Client: The target is the enamine deaminase RidA (YjgF/YER057c/UK114 family) from Alphaproteobacteria: MIRHHLKSADAQGLSAVRSSSIAVVNGTAHMTVIPPLPIRHDQTAAEQAAAIFQEIERRLESVGSSKSRIAHITIWLSHLMYFQEVTEVWNEWVDPANPPVRACAQVNLANKNLKVEMIVVADAS

The starting binder is a nanobody, numbered sequentially: EVQLLESGGGEVQPGGSLRLSCAASGFTVGESILSWYRQAPGKQREWVSYIFRSGHTKYAESVKGRFTISRDNAKNTLYLQMSSLRAEDTAVYYCAKTLLSSSESENGGELTVWGQGTLVTVKP

Structure prediction before any mutation:
Amino acid sequence: MIRHHLKSADAQGLSAVRSSSIAVVNGTAHMTVIPPLPIRHDQTAAEQAAAIFQEIERRLESVGSSKSRIAHITIWLSHLMYFQEVTEVWNEWVDPANPPVRACAQVNLANKNLKVEMIVVADAS
Amino acid sequence: EVQLLESGGGEVQPGGSLRLSCAASGFTVGESILSWYRQAPGKQREWVSYIFRSGHTKYAESVKGRFTISRDNAKNTLYLQMSSLRAEDTAVYYCAKTLLSSSESENGGELTVWGQGTLVTVKP
């Protein structure tokens, strides 16, 4: 059984790509997260990562999950120069007793100001 | 309640030095991601420096080599040592704490707790 949670109109804006904020498949939550729009050129990768982590927690809470129940996070960076900075924020944020598996790679991202995007899989049963 | 209080701003000649202080309460400085930002008149606020929990520091290119961020965990205080000051460094300087958890956010979505700012003026 799959359930889709729609993005709010305010979060999507008028030109937003139609996609779910979170999908739950047989008790497993799936989401992708970017910083809230607009993404400014002057935002640091640390600022973007922090915004993403807050949003991850908010979406997980909406489906009865939490950051301690995250299984996997894939981190896409627009440039490897952001790796250490994002890792510092990650280490401060992650539940040290329940760290998710992690992949981190450089990827050409779809927005020129976007430095960090994350893909999250969590237990929501 | 998380609070940040900047001090040490003032007027300085080009090439001069200043040390800014940020007294923190409601959290432990050594266990937080802390930063300095600045805002020149008519400009957007811009990032200046981070200090991470690990002690690792990072600087904006415009201040690298001239500014040093540090902290004193015993005094629960963040510092910005500024040297070789230039006219373009004239700004209100803010210390800030990065919020990583939605439970830390007062209204949800709040990313940063800001101090009130301290004015630095570099005379021509």

Consultant: Structures and outcomes alike are computer predictions, with nothing measured in a lab.

Client: If a candidate changing binder histidine 56 to phenylalanine were built, would it bind better than the start?

Consultant: Most likely yes, by a large predicted margin. Both rings at this CDR2 position rest against target Gln84 and Glu88, and binder Leu111 now reaches target Gln54. The less polar ring may better suit the carbon portions of Gln84 and Glu88. This becomes the parent sequence.

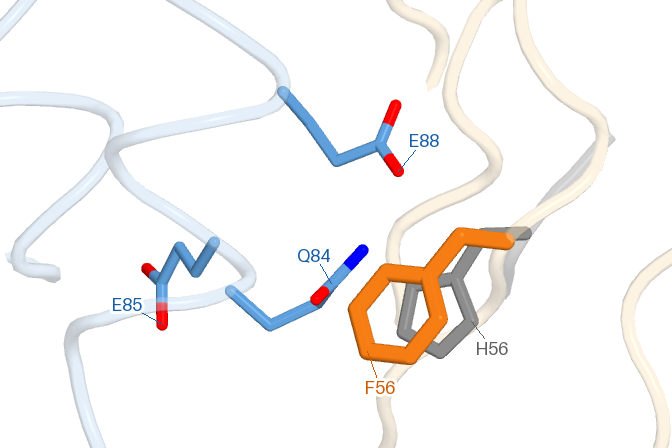
Histidine 56 to phenylalanine near target Gln84, Glu85 and Glu88, with the old side chain gray, the new orange and target residues blue. Each close-up shows one of several predicted models, with close polar atoms joined by dashes; the discussion ignores those that don't recur across predictions.

Client: How does lysine 58 to aspartate, with serine 102 to arginine, affect affinity?

Consultant: The predicted effect is strongly negative. In the parent sequence, CDR2's Lys58 forms a salt bridge with target Glu85, and CDR3's Ser102 hydrogen-bonds to target Glu57. The candidate cannot be placed reliably. Aspartate may repel Glu85, but either change could be responsible, and neither is kept.

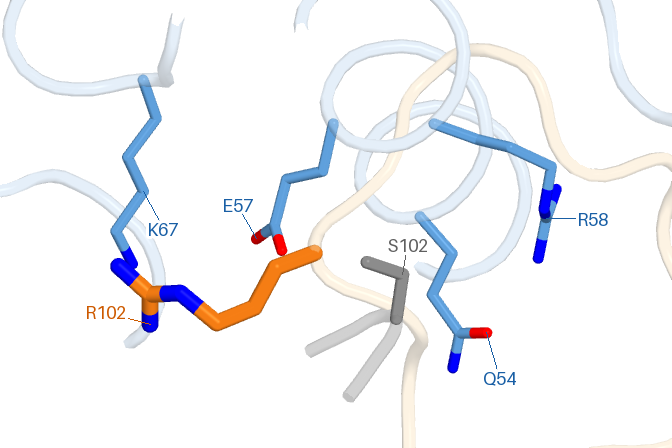
Serine 102 to arginine, overlaid on the parent pose near target Gln54, Glu57 and Arg58.

Client: Say whether phenylalanine 56 to proline raises binding.

Consultant: It doesn't; predicted binding falls steeply. The ring lying against target Gln84 and Glu88 is gone, and no dependable pose emerges. Proline may also distort CDR2, so Phe56 stays.

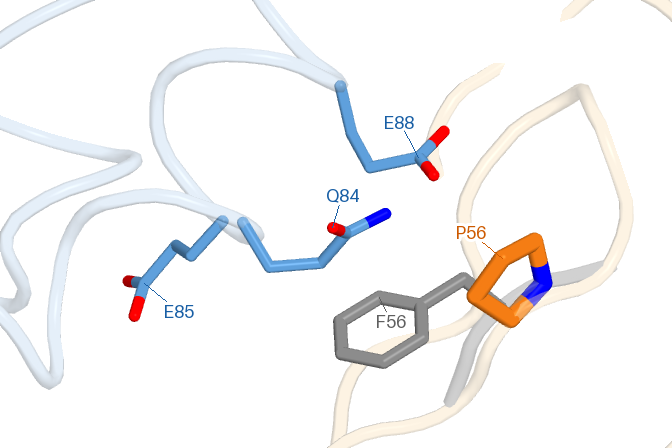
Phenylalanine 56 to proline, overlaid on the parent pose near target Gln84, Glu85 and Glu88.

Client: Could arginine 53 to isoleucine boost binding?

Consultant: No, a large reduction is expected, so CDR2 keeps Arg53. It only grazes target Glu92, and the candidate's placement is uncertain, so contacts explain little. Positive charge may matter beside this acidic surface.

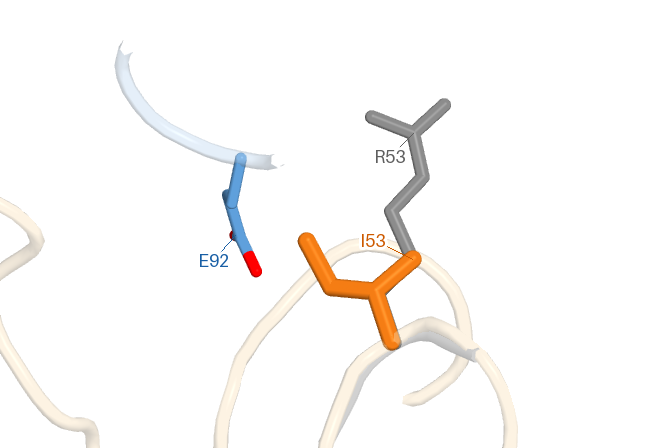
Arginine 53 to isoleucine, overlaid on the parent pose near target Glu92.

Client: Predict the consequence of phenylalanine 52 to tryptophan for target engagement.

Consultant: Much weaker engagement is predicted. CDR2's Phe52 nestles against target Ala46, Glu85 and Glu88. Tryptophan yields no convincing arrangement, perhaps because its double ring is too bulky. Phe52 remains.

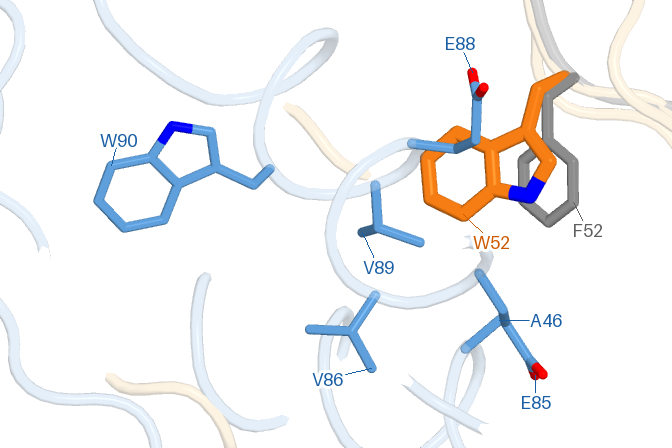
Phenylalanine 52 to tryptophan, overlaid on the parent pose near target Ala46, Glu85 and Glu88.

Client: Would a candidate with leucine 100 to asparagine beat the parent sequence?

Consultant: Probably not; it is predicted to fall far short and is dropped. CDR3's Leu100 fills a largely hydrophobic patch of target Ala50, Val89, Glu92 and Trp93. Asparagine leaves the pose uncertain, plausibly because burying its polar amide there is costly.

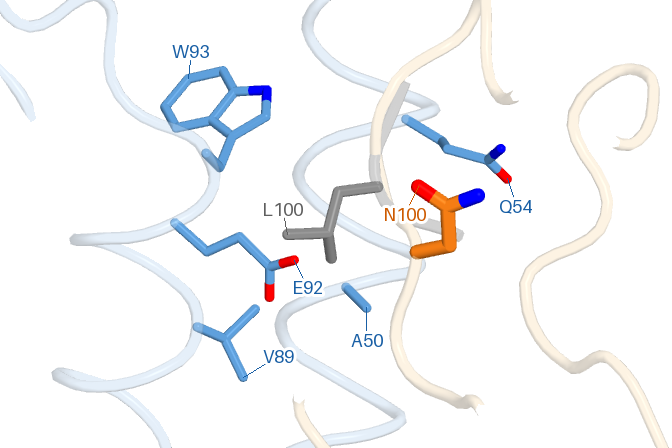
Leucine 100 to asparagine near target Ala50, Val89, Glu92 and Trp93.

Client: Is the effect of threonine 112 to phenylalanine on affinity positive, negative, or null?

Consultant: Positive, as modelled. CDR3's Thr112 has no consistent target contact, whereas phenylalanine reaches target Glu47. Binder Leu111 also trades target Gln54 for Glu47 and Ala50, suggesting a closer fit along that helix. Phe112 joins the parent sequence.

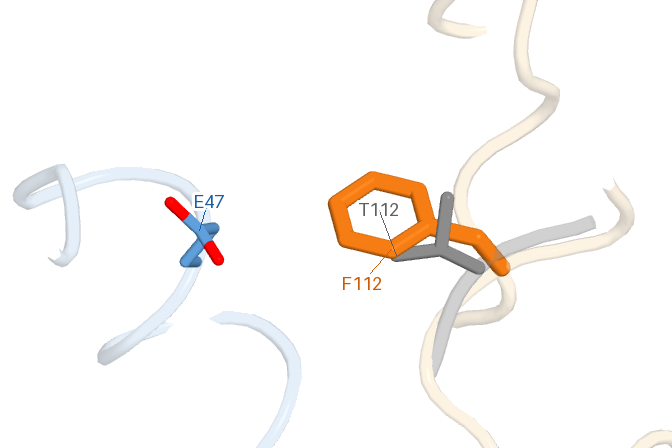
Threonine 112 to phenylalanine near target Glu47.

Client: Does isoleucine 33 to asparagine, with phenylalanine 56 to glutamine, raise binding?

Consultant: It doesn't; computed binding drops sharply, with no trustworthy pose. CDR1's Ile33 normally leans on target Val89 and Glu92, and binder Phe56 on target Gln84 and Glu88. Polar amides may serve these spots poorly, though their effects cannot be separated. Both are discarded.

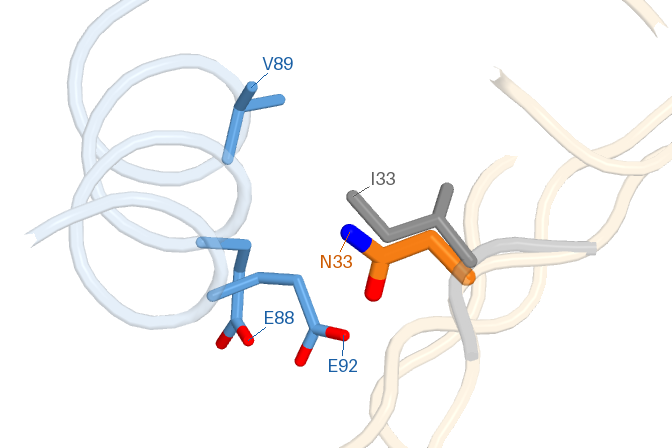
Isoleucine 33 to asparagine, overlaid on the parent pose near target Glu88, Val89 and Glu92.

Client: Could serine 102 to aspartate tighten the binder's hold?

Consultant: No, it is predicted to loosen it greatly, so it is set aside. The hydrogen bonds to target Glu57 disappear, aspartate lands near target Glu61, and the pose shifts. Repulsion between negative charges is the likely cause.

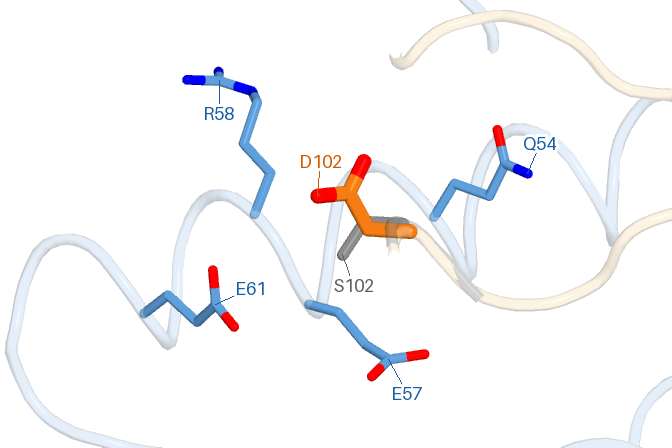
Serine 102 to aspartate near target Glu57, Arg58 and Glu61.

Client: Predict what phenylalanine 56 to tryptophan, with serine 102 to proline, does to engagement.

Consultant: Stronger engagement is expected. Tryptophan keeps target Gln84 and Glu88 and adds Glu85. Proline exchanges serine's hydrogen bonds to target Glu57 for close contact with Gln54, Glu57 and Arg58. Broader packing may explain the gain, but neither change earns the credit alone. Both enter the parent sequence.

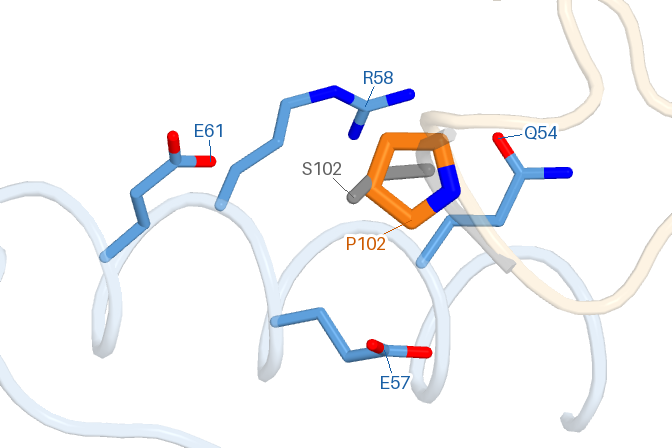
Serine 102 to proline near target Gln54, Glu57 and Arg58.

Client: Would combining leucine 100 to phenylalanine with phenylalanine 112 to valine beat the parent sequence?

Consultant: Probably not; predicted binding is far weaker and the pose unresolved. Phenylalanine may crowd leucine's place among target Ala50, Val89, Glu92 and Trp93, while valine may be too short to reach target Glu47. Either could matter, and neither carries forward.

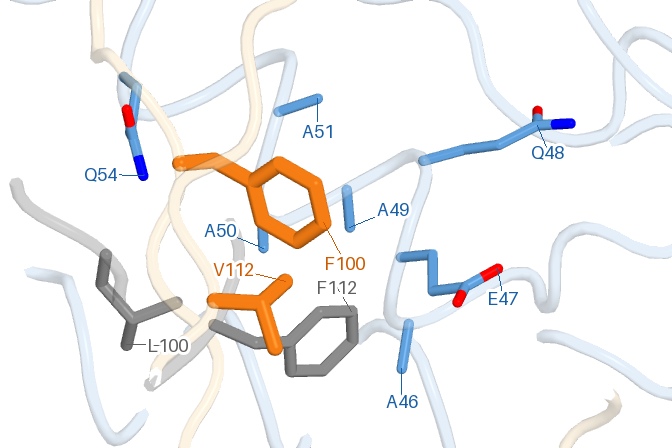
Leucine 100 to phenylalanine and phenylalanine 112 to valine, overlaid on the parent pose near target Glu47, Ala50 and Gln54.

Client: Is phenylalanine 52 to leucine positive, negative, or null for affinity?

Consultant: Strongly negative in the prediction. Leucine retains target Glu88 but loses Ala46. The binder shifts, costing its Tyr37 the packing against target Glu47 and its Tyr50 the hydrogen bond to target Thr44. Since tryptophan also fares badly, this site seems to need phenylalanine's size and shape, and Phe52 stays.

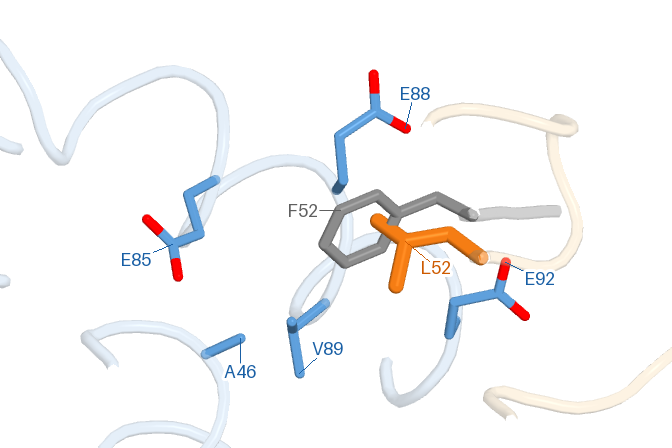
Phenylalanine 52 to leucine near target Ala46, Glu85 and Glu88.

Client: Say whether threonine 98 to leucine raises binding.

Consultant: It does, by prediction. CDR3's Thr98 only brushes target Ala50, while leucine settles against both Ala46 and Ala50. A longer nonpolar side chain plausibly suits their methyl groups, outweighing lost packing between binder Tyr37 and target Glu47. Leu98 joins the parent sequence.

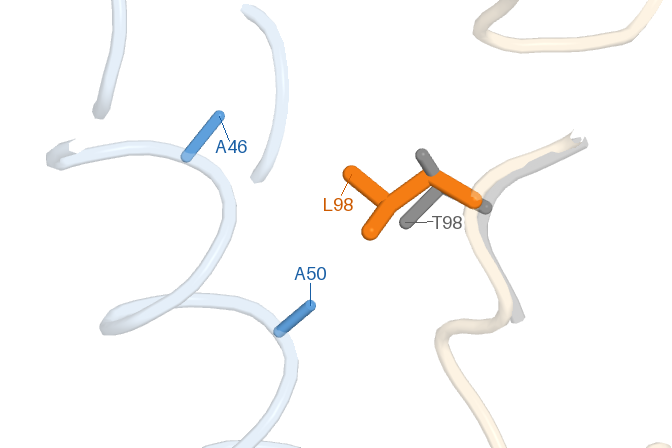
Threonine 98 to leucine near target Ala46 and Ala50.

Client: Could leucine 99 to proline, with proline 102 to serine, boost binding?

Consultant: No, modelled binding is much weaker, so neither is kept. CDR3 position 99 retains its backbone hydrogen bond to target Gln54. Serine regains hydrogen bonds to target Glu57 but gives up proline's wider packing. Binder Glu110 loses its backbone bond to Gln54, though binder Arg53 gains contact with target Glu92. Moving the proline may reshape the loop, but the two effects are entangled.

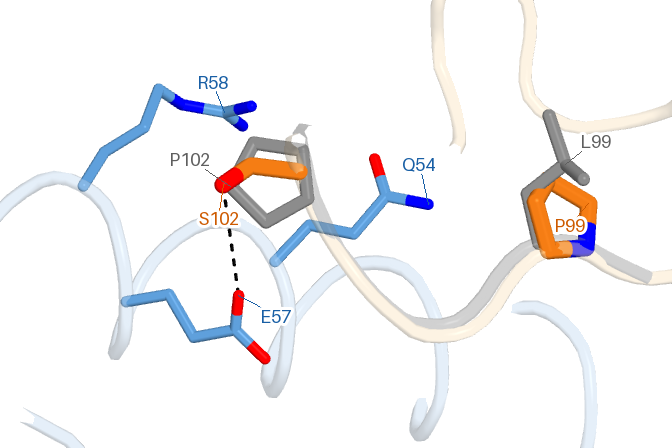
Leucine 99 to proline and proline 102 to serine near target Gln54, Glu57 and Arg58.

Client: What would tyrosine 50 to phenylalanine mean for engagement?

Consultant: Little difference is predicted. This CDR2 ring still covers target Thr44 and Ala46, losing only the hydrogen bond to Thr44. The hydroxyl therefore seems dispensable, although Tyr50 is retained.

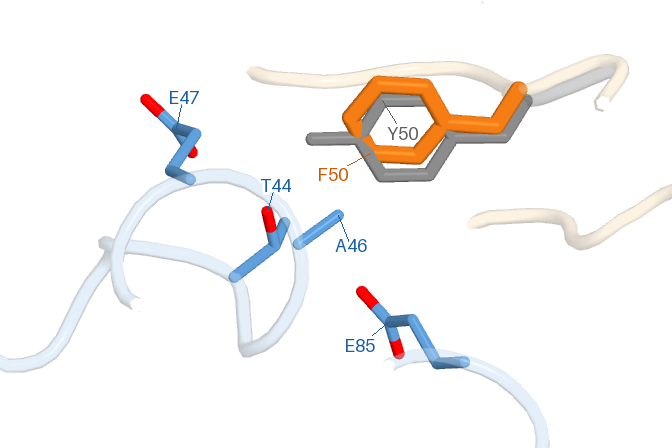
Tyrosine 50 to phenylalanine near target Thr44 and Ala46.

Client: Would glutamate 31 to arginine, with glycine 109 to serine, beat the parent sequence?

Consultant: Probably not; they are predicted to be about even. Before and after, CDR1 position 31 only skims target Glu92, and CDR3 position 109 hardly meets target Gln54 and Arg58. Both appear peripheral, and the parent sequence stands.

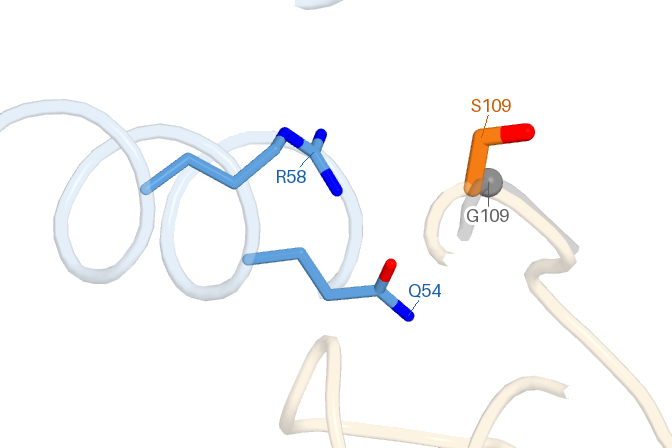
Glycine 109 to serine near target Gln54 and Arg58.

Client: Is the effect of serine 101 to histidine positive, negative, or null?

Consultant: Essentially null for predicted affinity. CDR3's Ser101 lightly touches target Gln54 and Glu57, while histidine hydrogen-bonds to Glu57. That bond may merely replace one with water. Ser101 stays.

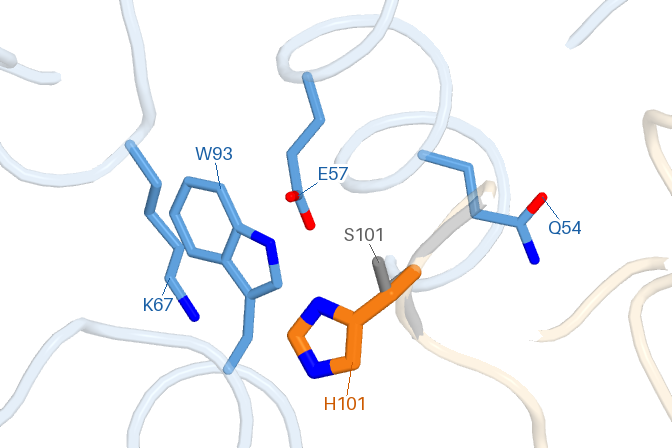
Serine 101 to histidine near target Gln54 and Glu57.

Client: Which candidate is best overall?

Consultant: The one carrying Trp56, Leu98, Pro102 and Phe112, predicted to bind far better than the start: EVQLLESGGGEVQPGGSLRLSCAASGFTVGESILSWYRQAPGKQREWVSYIFRSGWTKYAESVKGRFTISRDNAKNTLYLQMSSLRAEDTAVYYCAKLLLSPSESENGGELFVWGQGTLVTVKP

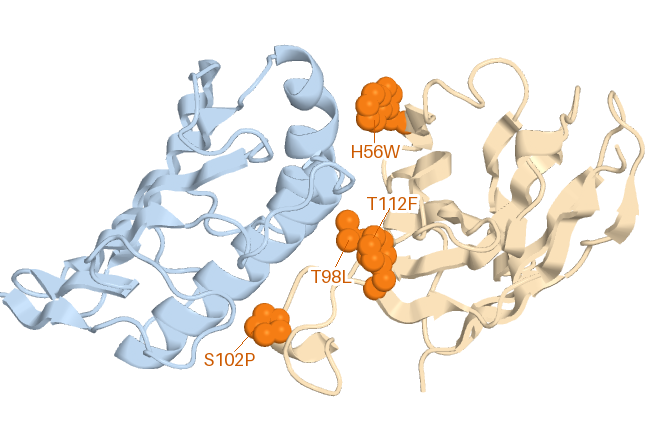
The final complex, with the target pale blue, the binder pale orange and side chains differing from the start as orange spheres.

Client: What does this target want from a binder?

Consultant: The predictions favor well-fitted nonpolar side chains against its glutamate-rich helices. Binder Ile33, Leu98, Leu100 and Leu111 cover the surface around target Ala46, Ala50, Val89 and Trp93. Phenylalanine is favored at binder positions 52 and 112, and a large aromatic at 56, with Trp56 and Pro102 supported as a pair. Binder Trp47 and a ring at 50 cover target Thr44.

Around these, the modelled binder pairs its Arg53 and Lys58 with target Glu92 and Glu85. Its Tyr37 and Ser54 hydrogen-bond to target Glu47 and Glu88, and its backbone at 99 and 110 holds target Gln54.

On the binder, the predictions disfavor resizing Phe52, replacing Arg53 with isoleucine, proline at 56, a polar amide at 100 and negative charge at 102. Aspartate at 58, amides at 33 and 56, proline at 99, phenylalanine at 100, arginine at 102 and valine at 112 are also suspect, though only from paired changes.